# Nanobody variants against a DUF6950 domain-containing protein

Target, a DUF6950 domain-containing protein: MNRFRIVEATLARELAKPYAYGSADCFMLGCAFVDALTGSSLAGTYRGAYRTLAGAQRALRRRGHTSLVGFFAAELGQEPKGGAEARLGDLVILHLADGAEHVGVCLGARFVTKTERGRSDKGLADTIAAFHLG

Starting nanobody, numbered sequentially along the chain: QVQLVESGGGLVQSGDSLRLSCTASGRPVSFSIMGWYRQAPGKRRELVADILLAVSINYADSVKGRFTISRDNTKDTVYLQMNSLKPEDTAVYYCNAWSLSEAKDYWGKGTQVTVSS

All structures and effects on binding here are computational judgments drawn from predicted interfaces, not measurements.

## 1. Ile33Gln + Asn58Gln

In the starting binder, Ile33 of CDR1 rests against target Arg110, while Asn58 of CDR2 lies along target Arg119 and hydrogen-bonds to its backbone. The mutant is a better predicted binder and becomes the incumbent.

Gln33 now hydrogen-bonds to Arg110. Gln58 stays against Arg119 but trades the backbone bond for one to target Asp121, and binder Val55 picks up target Ala16. Long, neutral amides probably suit this charged patch, though neither change can be credited separately.

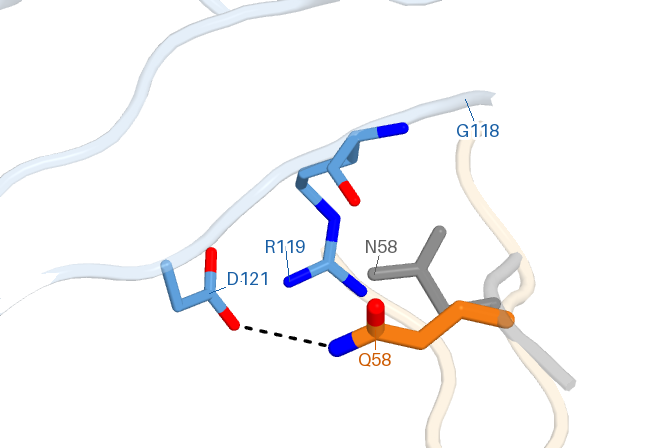
Asn58Gln, with the old side chain in gray, the new one in orange, and target Gly118, Arg119 and Asp121 in blue. The close-ups each come from a single predicted structure, whose polar contacts are dashed; the description keeps to bonds found in a majority of the models.

## 2. Val55Gly + Trp98Leu

Binder Val55 in CDR2 covers the target's helical Ala12 and Ala16, and Trp98 in CDR3 lies against target loop residues Ala109 and Arg110. The pair is computed to be strongly unfavorable and is dropped.

The mutant has no reliable placement on the target. Both changes remove nonpolar surface, so lost packing at either site could be responsible.

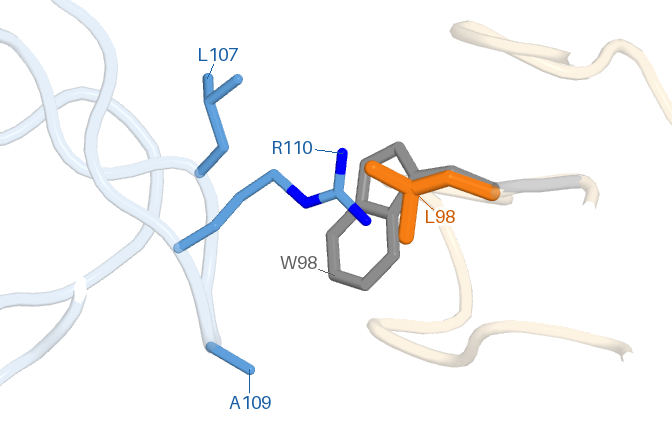
Trp98Leu laid onto the earlier pose, beside target Leu107, Ala109 and Arg110.

## 3. Leu53Met + Leu100Val

The binder's Leu53 in CDR2 meets target helix residues Glu8, Leu11 and Ala12, while Leu100 in CDR3 touches target Glu8, Leu88 and Leu107. This mutant ranks worse, and the incumbent stays.

Met53 keeps the same partners, whereas Val100 exchanges Glu8 for target Phe4. Binder Leu52 gains target Val112, and binder Val55 loses target Ala16. The leucines may simply fit better, but the cost cannot be assigned to either change from this pair.

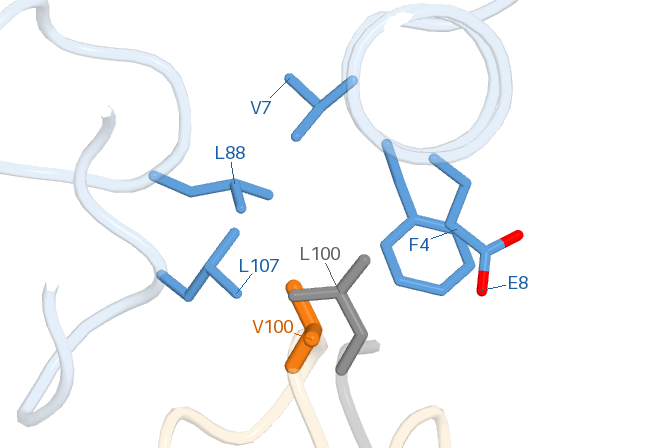
Leu100Val among target Phe4, Val7, Glu8, Leu88 and Leu107.

## 4. Asp50Arg

Binder Asp50 in CDR2 forms a salt bridge with Arg119 on a target strand, while sitting near the like-charged target Asp121. Reversing its charge is predicted to diminish binding sharply, so aspartate is retained.

No dependable pose emerges. Arginine could in principle pair with Asp121, but it probably loses more by breaking the salt bridge and bringing a bulky cation next to Arg119.

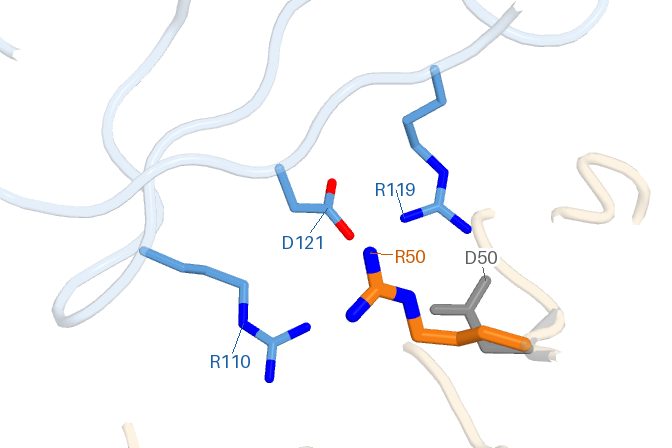
Asp50Arg overlaid on the earlier pose, with target Arg110, Arg119 and Asp121.

## 5. Asp50Gln

A neutral amide replaces the binder carboxylate that pairs with target Arg119 and neighbors target Asp121. The mutant ranks far worse and is set aside.

Its docking is uncertain. Since glutamine adds no positive charge, the likely lesson is that the salt bridge is worth more than relief from repulsion by Asp121.

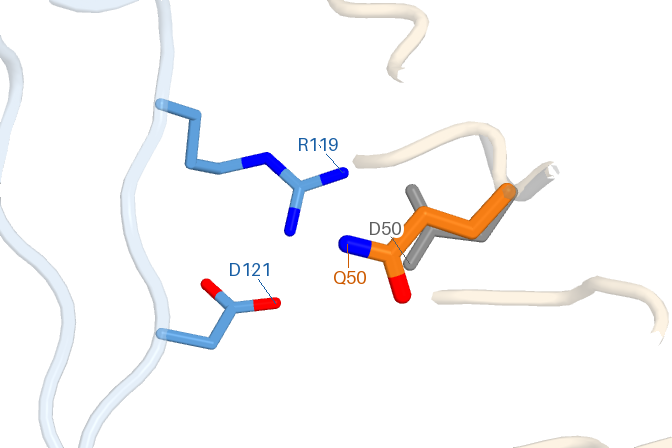
Asp50Gln placed on the earlier pose, near target Arg119 and Asp121.

## 6. Leu53Ala

This change trims the binder leucine lying across target Glu8, Leu11 and Ala12. The result is a poorer predicted binder, and Leu53 stays.

Ala53 still touches Leu11 and Ala12 but no longer reaches Glu8. Binder Leu52 gains target Leu11 and Val112, apparently without making up for the reduced coverage of the helix.

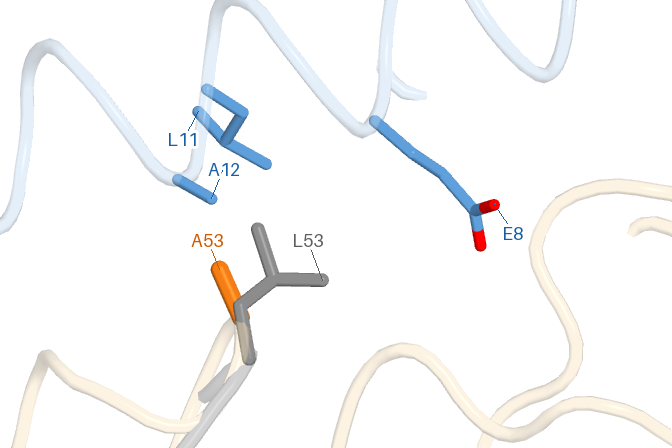
Leu53Ala facing target Glu8, Leu11 and Ala12.

## 7. Ser56Trp + Ala103Phe

Binder Ser56 in CDR2 sits against target Leu15 and hydrogen-bonds to target Arg119; Ala103 in CDR3 only grazes target Leu107 and Gly108. The two aromatics together are computed to be highly unfavorable, leaving the incumbent in place.

The prediction settles on no clear complex. Tryptophan removes the serine hydroxyl and may overcrowd its site, although Phe103 could also contribute.

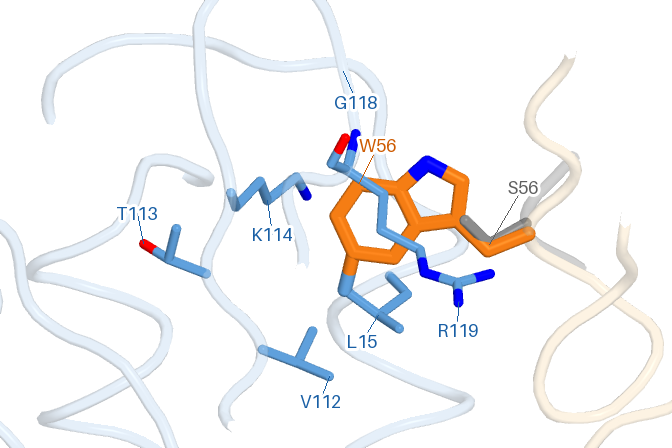
Ser56Trp with nearby target residues, including Leu15, Val112 and Arg119.

## 8. Asp50Leu + Ser101Asp

Asp50 supplies the binder's salt bridge to target Arg119, and Ser101 in CDR3 touches Phe4 on the target helix. The mutant is a much poorer predicted binder, and neither change is kept.

Its contacts cannot be read reliably. Losing the salt bridge is a plausible cause, in line with the single changes at position 50, which leaves the effect of Asp101 unknown.

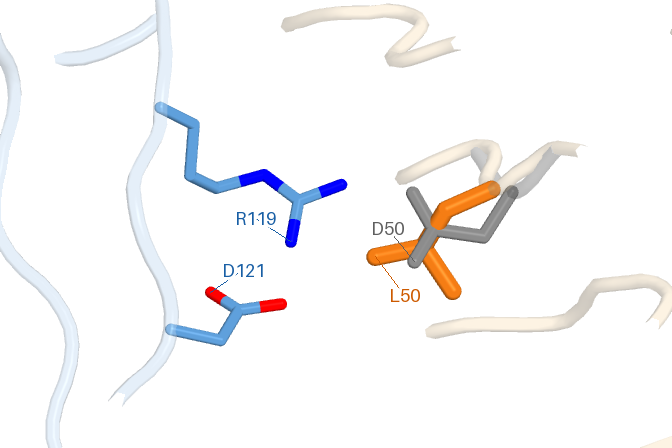
Asp50Leu superimposed on the earlier pose, with target Arg119 and Asp121.

## 9. Leu52His + Ser56Ile

In the binder's CDR2, Leu52 nestles against target Leu15 and Arg119, while Ser56 touches the former and hydrogen-bonds to the latter. The combination ranks far worse and is discarded.

No trustworthy arrangement is found. Histidine brings polarity to a packing site and isoleucine replaces a hydroxyl with bulk, so either might disturb this shared patch.

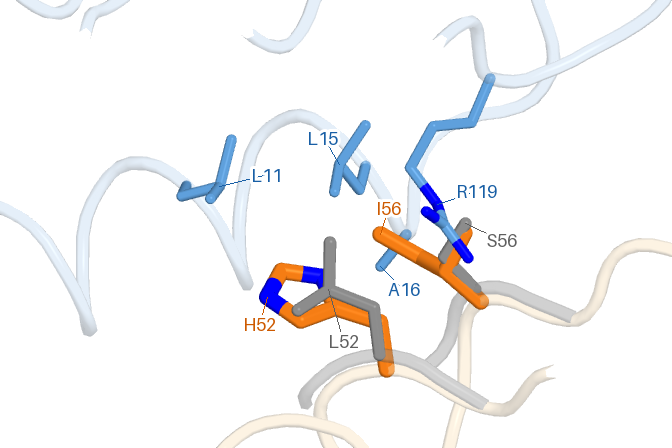
Leu52His + Ser56Ile laid onto the earlier pose, with target Leu11, Leu15, Ala16 and Arg119.

## 10. Ser56Val + Ala103Thr

Small branched residues replace binder Ser56, which contacts target Leu15 and Arg119, and binder Ala103, at the fringe of the interface. These changes are predicted to diminish binding greatly, and the incumbent holds.

The binding mode is unresolved. Even valine, only modestly larger than serine, lacks a side-chain hydrogen bond to offer Arg119. That may be the problem, but Thr103 is not excluded.

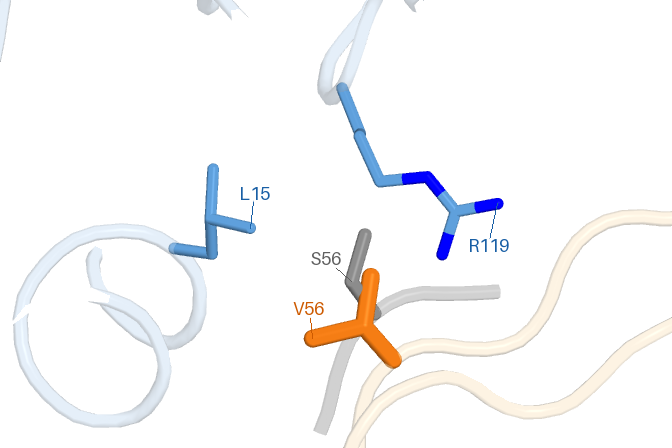
Ser56Val beside target Leu15 and Arg119.

## 11. Asp50Glu + Leu100Phe

Binder Asp50 pairs with target Arg119, and binder Leu100 fits among target Glu8, Leu88 and Leu107. Enlarging both while keeping their general chemistry is computed to be very unfavorable, so the mutant is dropped.

There is no convincing pose to inspect. Glutamate's extra methylene could misalign the salt bridge, or the phenyl ring could overfill its site.

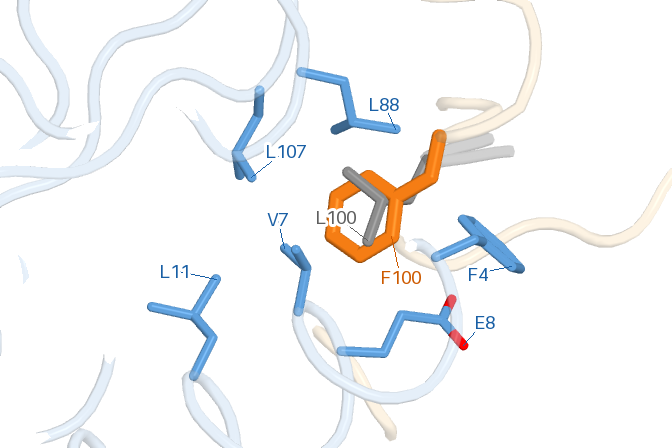
Leu100Phe amid target Phe4, Val7, Glu8, Leu11, Leu88 and Leu107.

## 12. Gln58Trp

The binder's Gln58, carried from the first mutant, lies along target Arg119 and hydrogen-bonds to target Asp121. With tryptophan here the design ranks far worse, and glutamine remains.

The nanobody cannot be placed with confidence. Although an indole can stack on arginine, it is probably too large and rigid to reproduce the amide's fit.

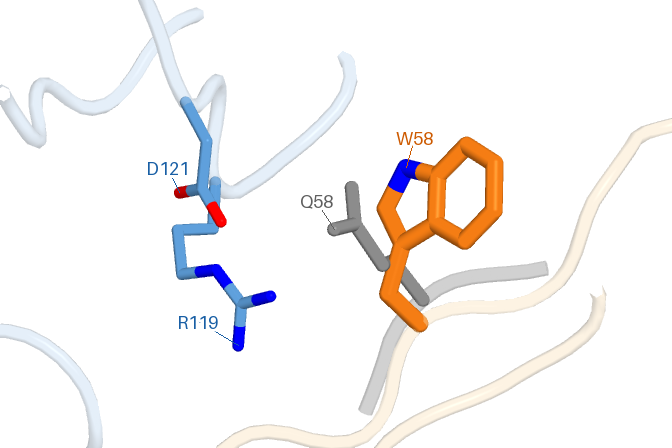
Gln58Trp next to target Arg119 and Asp121.

## 13. Ser101Arg

Binder Ser101 leans on target Phe4. Changing it to arginine is predicted to boost binding, and this mutant becomes the incumbent.

Arg101 touches the same residue and forms no new salt bridge. Its longer side chain may cover the aromatic ring better, but the contacts alone do not explain the gain.

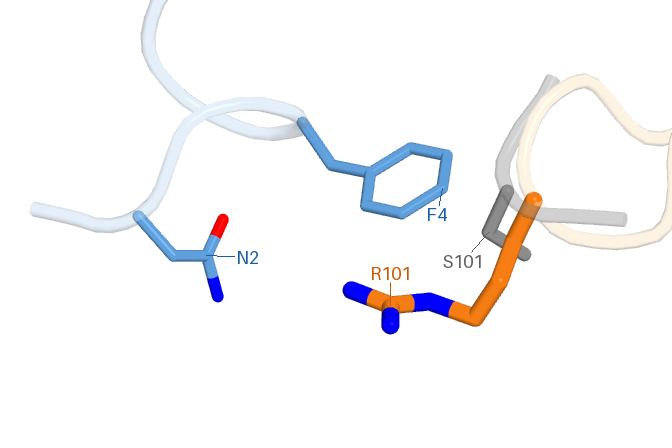
Ser101Arg near target Asn2 and Phe4.

## 14. Val55Tyr

Binder Val55 sits over Ala12 and Ala16 of the target helix. The tyrosine mutant is a far poorer predicted binder and is not carried forward.

No well-defined complex results. The small alanines presumably let the helix approach closely, leaving room for valine but not for a phenol ring.

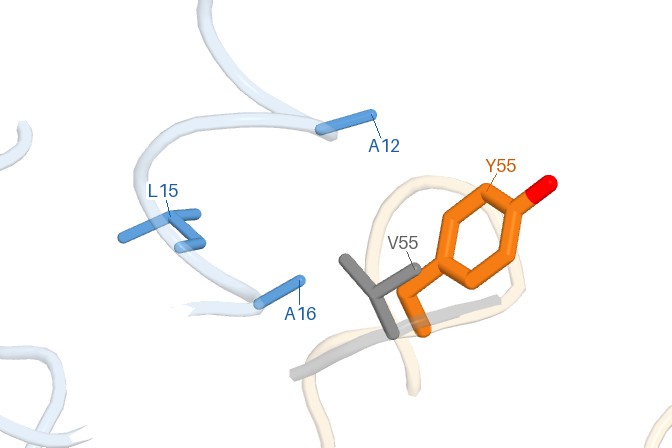
Val55Tyr opposite target Ala12, Leu15 and Ala16.

## 15. Leu100Val

Binder Leu100, in contact with target Glu8, Leu88 and Leu107, is now shortened on its own. The change is computed to be unfavorable, so leucine stays.

Val100 keeps Glu8 and Leu88 but loses Leu107. Elsewhere, binder Leu52 gains target Val112 and binder Asn96 hydrogen-bonds to target Arg110. Valine also gives up one of leucine's partners in mutant 3, suggesting that it is too short to span this site.

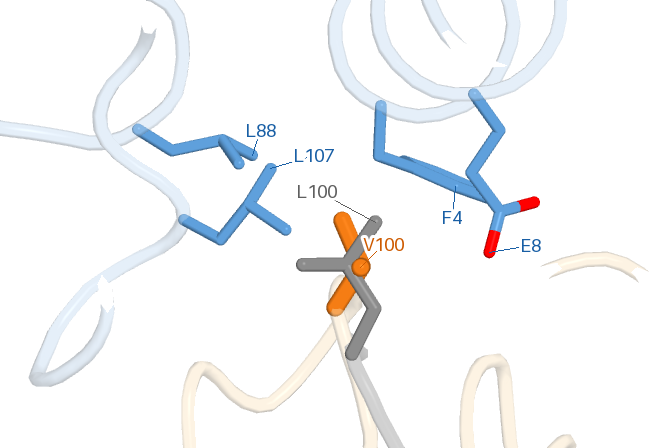
Leu100Val with target Phe4, Glu8, Leu88 and Leu107.

## 16. Leu52Val + Ser56Leu

Binder Leu52 and Ser56 both press against target Leu15 and Arg119, and in this incumbent Ser56 makes both backbone and side-chain hydrogen bonds with Arg119. The mutant ranks far worse and is rejected.

Its position on the target is uncertain. Like every Ser56 replacement tried, leucine adds bulk and removes the hydroxyl, a plausible common cause, although shortening Leu52 may also cost packing.

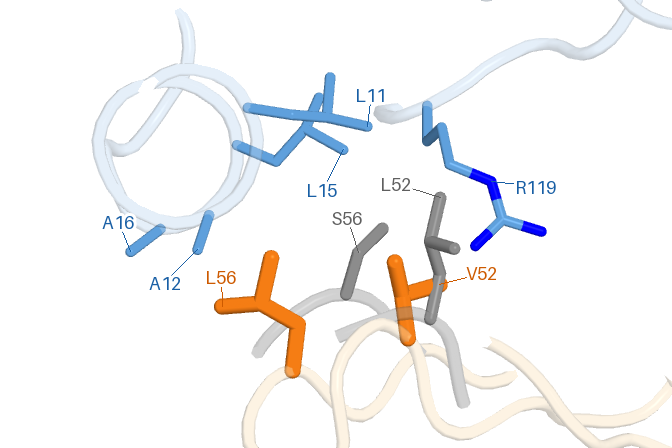
Leu52Val + Ser56Leu beside target Leu11, Ala12, Leu15, Ala16 and Arg119.

## 17. Ile57Ala + Ala103Gln

Binder Ile57 in CDR2 only brushes target Arg119, and binder Ala103 has no consistent partner in the incumbent. The pair is computed to be favorable, and both changes are kept.

Ala57 remains marginal, while Gln103 hydrogen-bonds to the backbone of target Leu107 and Ala109. Binder Gln33 also gains a hydrogen bond to Arg119. Glutamine's reach to the loop backbone is the likeliest explanation, though an indirect effect of Ala57 cannot be separated from it.

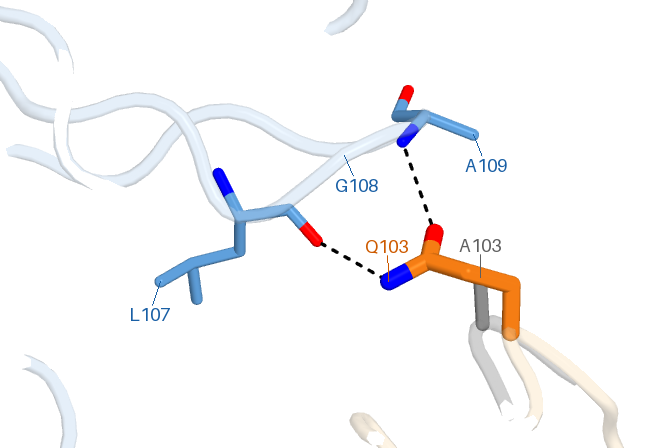
Ala103Gln alongside target Leu107, Gly108 and Ala109.

## The overall best design

Mutant 17 ranks best, far above the start, and has a confidently predicted interface. It carries Ile33Gln + Ile57Ala + Asn58Gln + Ser101Arg + Ala103Gln.

Final sequence: QVQLVESGGGLVQSGDSLRLSCTASGRPVSFSQMGWYRQAPGKRRELVADILLAVSAQYADSVKGRFTISRDNTKDTVYLQMNSLKPEDTAVYYCNAWSLREQKDYWGKGTQVTVSS

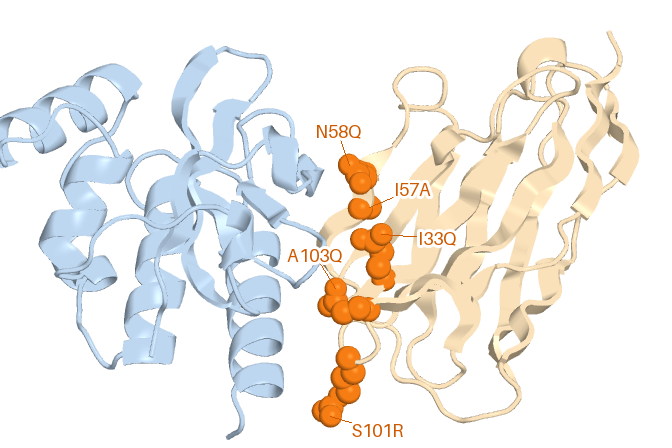
The final complex, with the target in pale blue, the binder in pale orange and side chains that differ from the start as orange spheres.

## What this target wants from a binder

Around target Arg119, the predictions favor a closely fitted polar network: binder Asp50 for the salt bridge, a small hydroxyl at 56, and glutamines at 33 and 58, the latter reaching target Asp121. Binder Leu52 adds packing against Arg119 and target Leu15.

Along the target helix, they favor medium-sized aliphatic side chains, namely binder Leu53, Val55 and Leu100, with the last also spanning target Leu88 and Leu107. Binder Arg101 is preferred to serine beside target Phe4. At the target loop, binder Trp98 covers Leu107 and Arg110, while a long amide at 103 engages the backbone. Binder Ser32 and Asp105 bond to target Glu8 and Arg110 respectively, but neither is tested.

The predictions argue against neutralizing or reversing binder Asp50, shortening Leu53 or Leu100, and putting large aromatics at 55 or 58. Replacing Leu52, Ser56 or Trp98 also looks risky, though that evidence comes only from paired changes.